A tryptophan on one of the target's strands marked the binding site on the HicB-like antitoxin of toxin-antitoxin system domain-containing protein from Pseudomonadota. The site also took in a strand phenylalanine, a helical methionine and several acidic loop residues. The starting design was a 65-residue minibinder that met this surface with two helices and their connecting loop.

Target sequence: MLYPLYVWKDKDSAYGARFPDLPGVFTAADELNDLPAMAQEAAETMYEGEAHIPEASSIEKWRDMADYAGGFWMLVNIDRSKINTKPVRLNISLPENLLRDIDAFAKSHQLTRSGFLAQAALKAMAQ

Starting binder: SKKKERKIAILQRKLDKLEEYMEKILKSLRKFRKNNGLDAEGSPMFRELFATLDDFRERLEALKQ

Modelled complex:
Amino acid sequence: MLYPLYVWKDKDSAYGARFPDLPGVFTAADELNDLPAMAQEAAETMYEGEAHIPEASSIEKWRDMADYAGGFWMLVNIDRSKINTKPVRLNISLPENLLRDIDAFAKSHQLTRSGFLAQAALKAMAQ
Amino acid sequence: SKKKERKIAILQRKLDKLEEYMEKILKSLRKFRKNNGLDAEGSPMFRELFATLDDFRERLEALKQ
């Protein structure tokens, strides 16, 4: 998912950066080309074990705010599948025969039901 | 418990990361904002940073009790 990243640089310092959509997620890099990797790492650390990762807003939501004057913007791809968020329990209804096939497949591949469903959903959404 | 120890370790990593960023970026952000005609200290970004630190410290203390 592409998140707007606000970037600033003072003359004699590293690049500093912040995600407006991810409160508390700051990062820095000596080289601009390293910022996306540092930003991914910061998001992973700050959202580990959290229940929810906020959705990205359009860059237009933030770009013209006075508090962001003087810096510049990057669109950074955050791989949300690498963030180990808190599992949530939920109730779902599936056809009995489909659920039987899901459980058989998961067992034969050393996966739990929920592990298989999460993996399948991530794969389908990546298409 | 192992679950509680994992939560403590996660919060400690978040706190360590945020403190590292404070060390690296706080002085430069103040300078940058001043040089661009912005309030060097009154930014929502600073309030967010310090509020996040306080939240992590409070959560960590609660788990260690």
């Amino acid at each position: 998912m592409l998140y707007p990243l606000y970037v600033w640089k003072d003359k004699d310092s590293a690049y500093g950066a912040r995600f407006p959509d991810l409160p508390g997620v700051f990062t820095a890099a000596d080289e601009l080309n390293d910022l996306p990797a540092m930003a991914q790492e910061a998001a992973e650390t700050m959202y580990e074990g959290e229940a929810h990762i906020p959705e990205a807003s359009s860059i237009e939501k933030w770009r013209d705010m006075a508090d962001y004057a003087g810096g510049f913007w990057m669109l950074v791809n955050i791989d949300r599948s690498k963030i180990n968020t808190k599992p949530v329990r939920l109730n779902i209804s599936l056809p009995e025969n489909l659920l039987r096939d899901i459980d058989a497949f998961a067992k034969s591949h050393q996966l739990t039901r929920s592990g298989f469903l999460a993996q399948a959903a991530l794969k389908a959404m990546a298409q | 418990s192992k679950k509680k120890e994992r939560k403590i370790a996660i919060l400690q990593r978040k706190l360590d990361k945020l403190e590292e960023y404070m060390e690296k970026i706080l002085k430069s952000l103040r300078k940058f904002r001043k040089n661009n005609g912005l309030d060097a200290e009154g930014s929502p970004m600073f309030r967010e940073l310090f509020a996040t630190l306080d939240d992590f410290r409070e959560r960590l203390e609660a788990l260690k009790q």

All structures were modeled, and the effects on binding were estimates that have not been tested experimentally. Each candidate was made from the running best and compared with it. Edited positions always belong to the binder.

## Candidate 1

Y21->Q replaced a first-helix tyrosine that lay against target F26 and T27. The predicted effect was positive, and the edit was carried forward. The glutamine hydrogen-bonded to the backbone of target A28, suggesting that this stretch of strand suited a polar partner better than an aromatic ring.

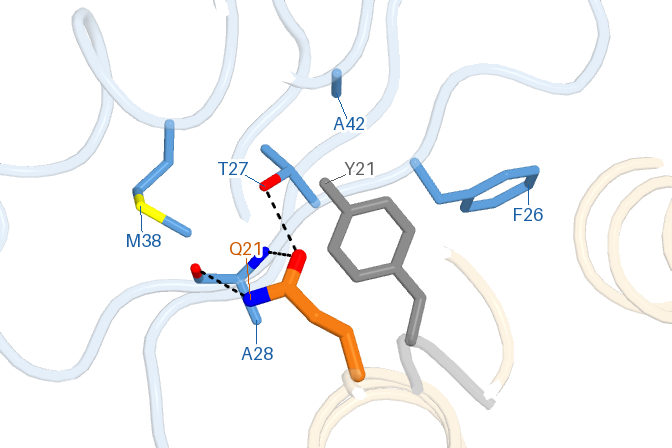
Y21->Q is shown with the old side chain in gray, the new one in orange, and target residues including F26, T27 and A28 in blue. The close-ups each come from a single predicted structure, whose polar contacts are dashed; the discussion ignores those that don't recur across predictions.

## Candidate 2

I10->V + K14->I + E48->D + F56->L altered both helices. Binder I10 had touched target E48, and binder F56 target M46. The lysine had bonded to target E50 and nearby backbone, and the glutamate to target R18 and the G24 backbone.

The candidate scored far below the running best. Binder I14 lacked the lysine's polar bonds, D48 kept only the salt bridge, and L56 had no steady contact. Any of these losses could have contributed.

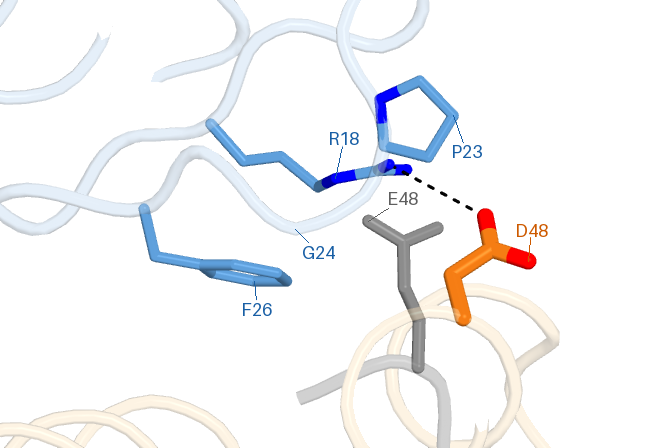
Binder E48->D is shown beside target R18, P23, G24 and F26.

## Candidate 3

M22->F changed a first-helix residue with no stable target contact. It scored above the running best and was retained. The phenylalanine also stayed off the target, although binder K31 gained a hydrogen bond to the target K11 backbone and binder M45 reached target W8. Better packing within the binder was a possible cause, but the contacts offered no direct explanation.

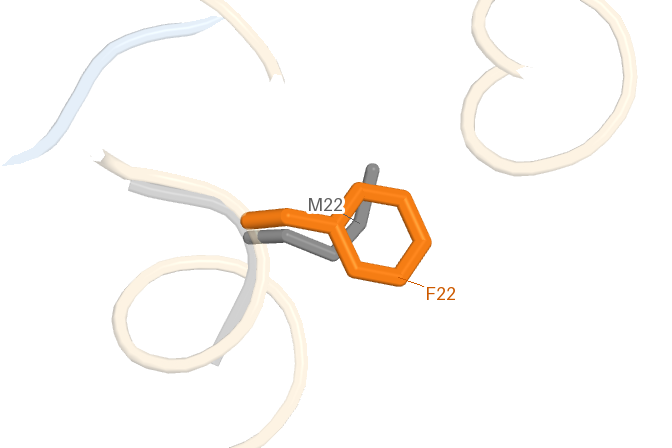
M22->F is shown with no target residue near enough to draw.

## Candidate 4

K17->N + Q21->W + K31->N + N35->Y ran along the first helix. Binder K17 had paired with target E41, Q21 had hydrogen-bonded to target T27 and A28, and K31 and N35 had met target D10.

The predicted effect was strongly negative. The salt bridge disappeared, the tryptophan merely rested on target A28, and the tyrosine found no steady partner. The combined loss of polar bonds probably mattered, though no edit was isolated.

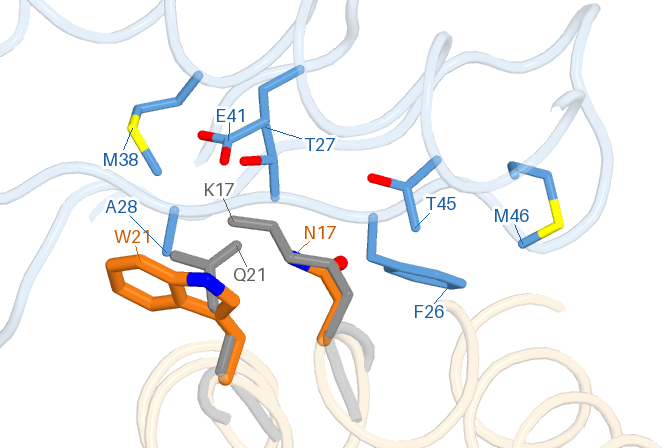
Q21->W + K17->N is shown with target residues including T27, A28, E41 and T45.

## Candidate 5

K14->L + K17->R + L29->K + R59->F redistributed the binder's positive charges. The two lysines had paired with target E50 and E41, respectively, the leucine had covered target W8, and the arginine had grazed target E50.

This combination scored far below the running best. It could not be placed reliably on the target, so its contacts were unknown. Removing the lysine bonds at position 14 and putting charge beside the tryptophan were plausible liabilities.

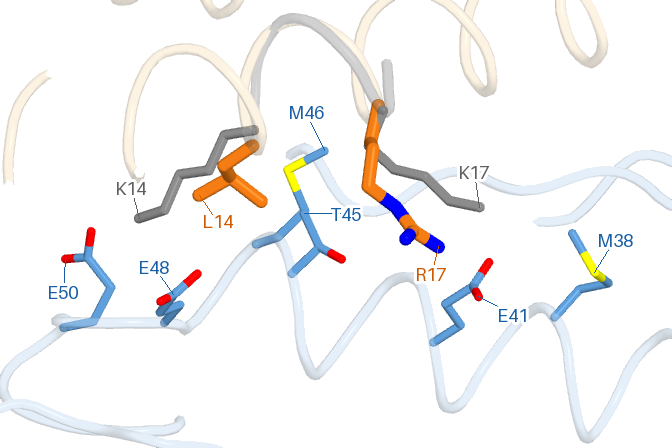
K14->L + K17->R is overlaid on the earlier design's pose, near target E41, T45, M46 and E50.

## Candidate 6

K14->H replaced the lysine that lay on target T45 and M46, hydrogen-bonded to the backbone of target M46 and E48, and paired with target E50. A large negative effect was predicted. Histidine touched target T45 and E48 but formed none of those bonds. Being shorter and mostly neutral, it probably suited the carbonyls and carboxylate at this helix end poorly.

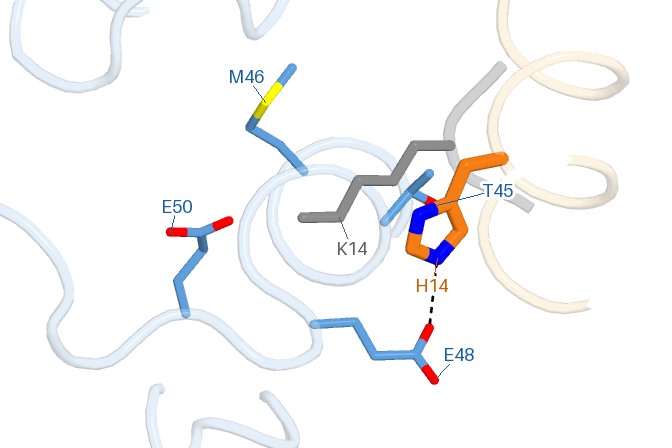
K14->H is shown among target T45, M46, E48 and E50.

## Candidate 7

E48->D, now alone, shortened the second-helix glutamate that paired with target R18, hydrogen-bonded to the target G24 backbone and touched target F26. The result scored far below the running best. Aspartate kept the salt bridge and met target P23 but lost G24 and F26, while binder Q21 lost its hydrogen bonds. Since charge was preserved, reach appeared to be the missing property.

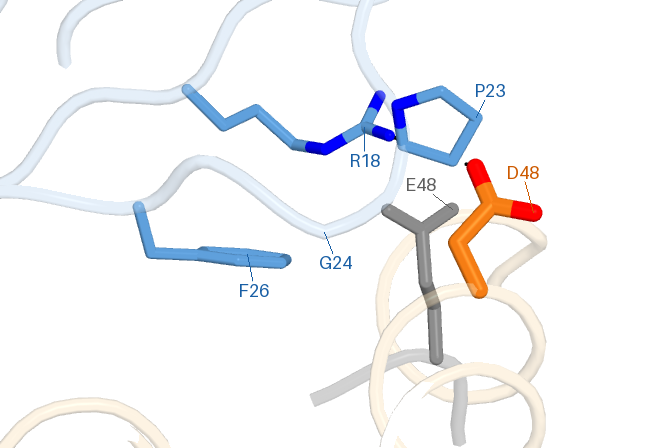
Binder E48->D is drawn with target R18, P23, G24 and F26.

## Candidate 8

L29->R exchanged the first-helix leucine resting on target W8. Its predicted effect was strongly negative. The arginine formed a salt bridge with target D10 instead, and binder I25 lost contact with target F26. The new ion pair apparently did not repay the loss of nonpolar packing on the aromatic residues.

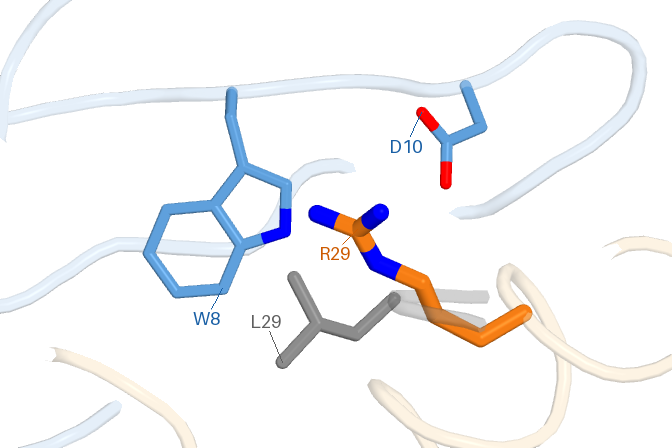
L29->R is shown near target W8 and D10, with the old binder overlaid on the new pose.

## Candidate 9

K14->R changed the lysine bonded to target E50 and to the backbone of target M46 and E48. The candidate scored below the running best. Arginine preserved the salt bridge, but its backbone bonds went to target T45 and M46. Keeping the charge may explain why it cost less than histidine, while lysine's compact amino group seemed to fit the carbonyls better.

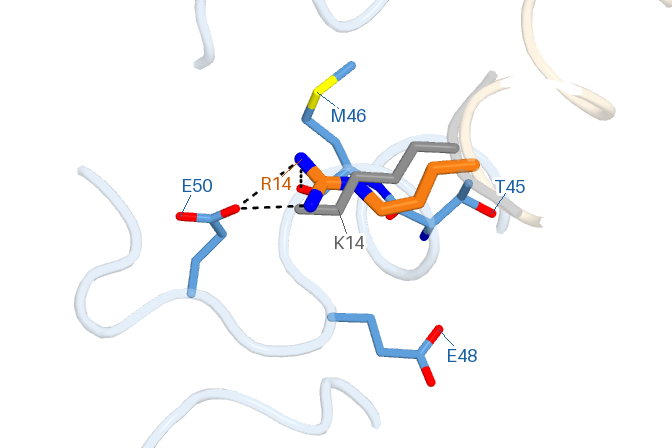
K14->R is drawn beside target T45, M46, E48 and E50.

## Candidate 10

I25->Q replaced a first-helix isoleucine nestled against target W8, F26 and T27. The predicted effect was negative and large. Glutamine still touched both rings but lost target T27, and the hydrogen bonds of binder Q21 disappeared. A polar amide was probably a poor substitute for a branched hydrocarbon on this aromatic patch.

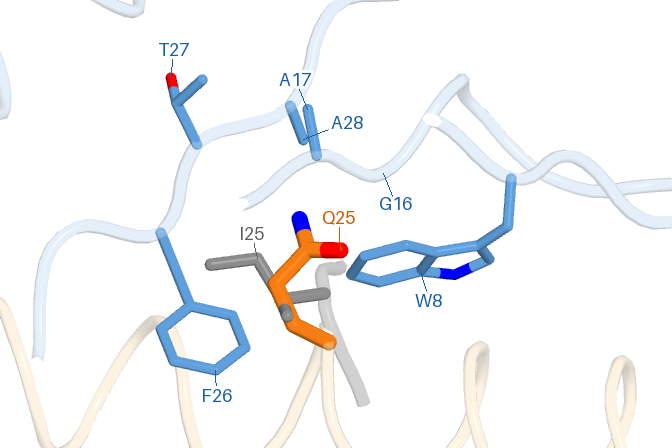
I25->Q is shown with target residues including W8, F26, T27 and A28.

## Candidate 11

In L15->A + Q21->W + N36->R + G37->D, only the glutamine had made steady target contacts, through hydrogen bonds to T27 and the A28 backbone. The set scored far below the running best.

The tryptophan spread over target F26, T27, A42 and M46, while binder K24 lost target D30 and binder I25 lost target W8. Its bulk may have displaced these neighbors, although both tests of tryptophan here included other edits.

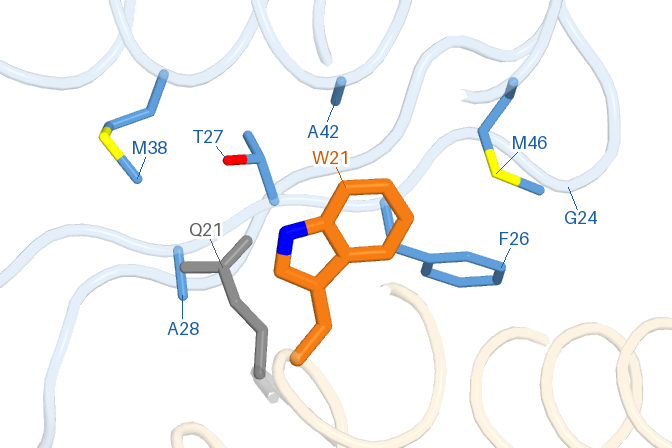
Q21->W is drawn among target residues including F26, T27, A42 and M46.

## Candidate 12

N35->S shortened an asparagine near the end of the first helix that touched and hydrogen-bonded to target D10. The predicted effect was neutral, and asparagine stayed. Serine kept the hydrogen bond, suggesting that either small polar side chain could serve.

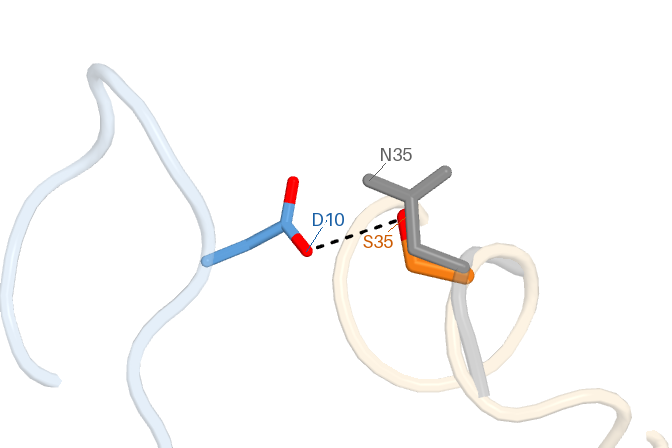
N35->S is shown next to target D10.

## Candidate 13

I10->H changed a first-helix isoleucine that leaned on target E48. It scored far below the running best. Histidine kept that contact and added a hydrogen bond to the same residue's backbone. Elsewhere, packing was lost between binder K17 and target E41 and between binder M45 and target W8, but the contacts did not clearly explain so large a drop.

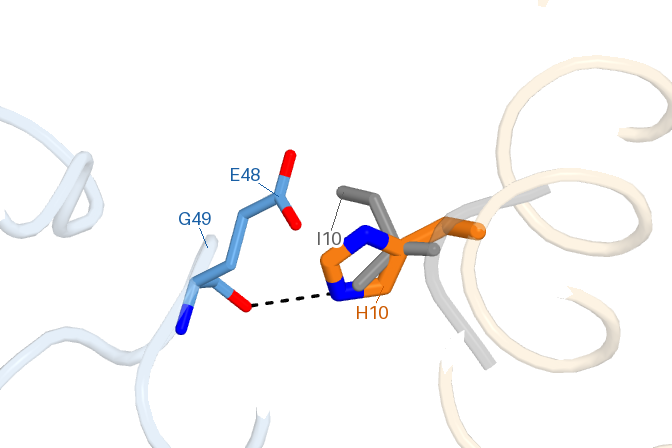
I10->H is shown beside target E48 and G49.

## Candidate 14

K17->S + K24->W + S28->T + L29->V altered the first helix. The lysines had paired with target E41 and D30, respectively, while the serine hydrogen-bonded to target W8 and the leucine lay against it.

A strongly negative effect was predicted. Threonine and valine preserved the target W8 contacts, and the new tryptophan covered target A14, G16 and A28. Both salt bridges and the binder Q21 hydrogen bonds vanished, a likely cost that could not be assigned to one edit.

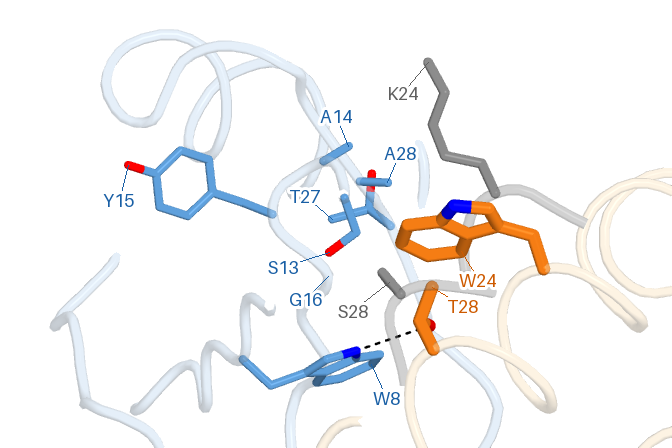
K24->W + S28->T is drawn with target residues including W8, A14, G16 and A28.

## Candidate 15

R59->K exchanged a second-helix arginine that only brushed target E50. The candidate scored about level with the running best and was not adopted. Lysine made no lasting contact, so this peripheral interaction probably contributed little.

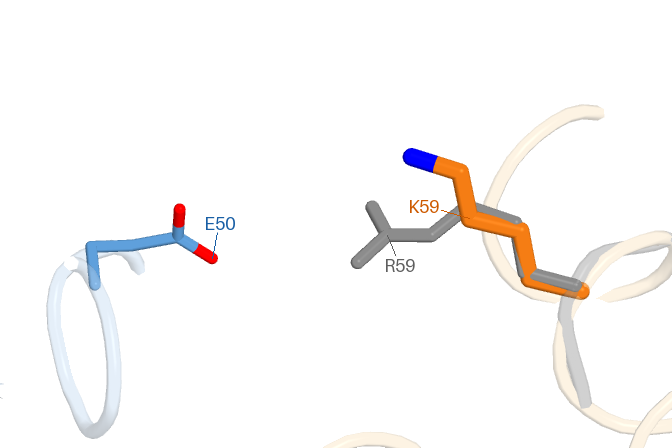
R59->K is shown near target E50.

## Candidate 16

K7->I + L18->F + A40->V + M45->N changed three residues without steady target contacts, along with a second-helix methionine that lay against target Y6, W8, R18, F26, D67 and Y68. The predicted effect was positive, and all four edits were carried forward.

The asparagine hydrogen-bonded to target R18, D67 and Y68, and binder S43 gained a bond to target D67. The phenylalanine only skimmed target G24 and F26. The polar network was a plausible source of the gain, but its share could not be separated from that of the other edits.

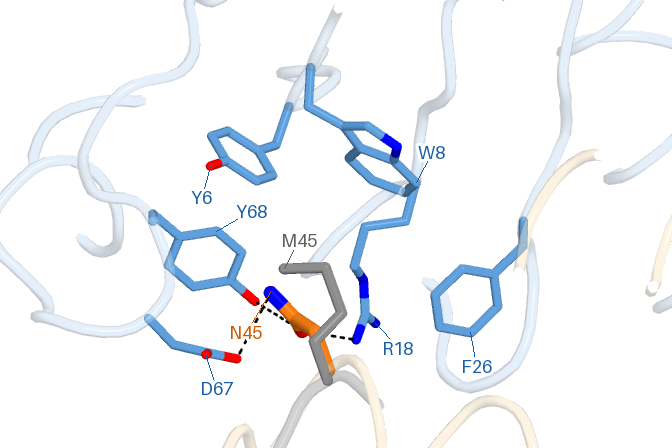
M45->N is shown among target Y6, W8, R18, F26, D67 and Y68.

## Candidate 17

K24->V replaced a first-helix lysine that lay on target A14 and A28 and paired with target D30. The predicted effect was negligible, and lysine remained. Valine lost the salt bridge and made only glancing contact with the two alanines, suggesting that this ion pair was dispensable in this background.

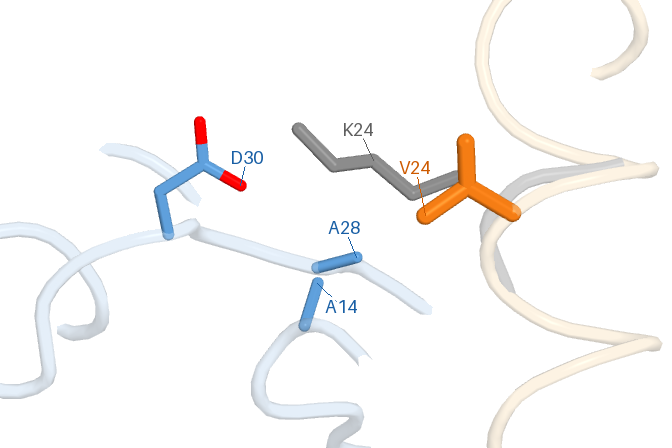
K24->V is drawn with target A14, A28 and D30.

## The resulting design and the target's preferences

Candidate 16 was the overall best and scored far above the starting design. It carried K7->I + L18->F + Y21->Q + M22->F + A40->V + M45->N.

Final binder: SKKKERIIAILQRKLDKFEEQFEKILKSLRKFRKNNGLDVEGSPNFRELFATLDDFRERLEALKQ

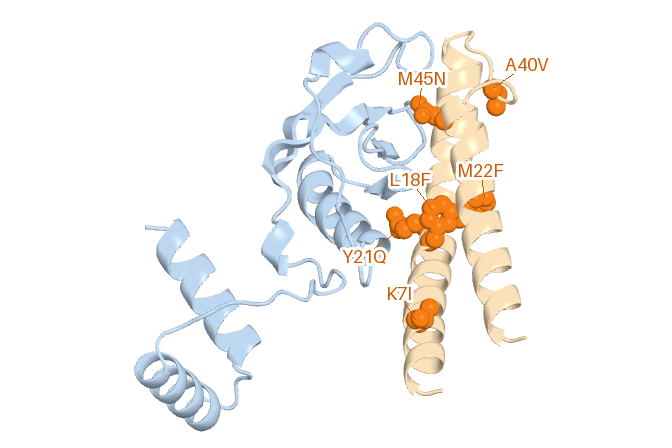
The final complex is shown with the target in pale blue, the binder in pale orange, and side chains that differ from the start as orange spheres.

The predictions favored a nonpolar center flanked by precisely placed polar groups. Binder I25 and L29 supplied aliphatic packing on the patch formed by target W8 and F26. Around them, three binder side chains reached target backbone: lysine at 14, which also paired with target E50; glutamine at 21, facing target A28; and glutamate at 48, which spanned target G24 and R18. Isoleucine was preferred to histidine at binder position 10, and phenylalanine to methionine at 22, for less evident reasons. Asparagine at 45, facing target R18, D67 and Y68, was supported only as part of a combination.

Binder positions 24, 35 and 59 tolerated the single edits tested. The predictions disfavored polar or charged replacements at 25 and 29, and probably large aromatic rings at 21. They also disfavored even charge-preserving edits at 14 and 48, where the side chain appeared to need the length and shape to reach both its charged partner and particular target backbone groups.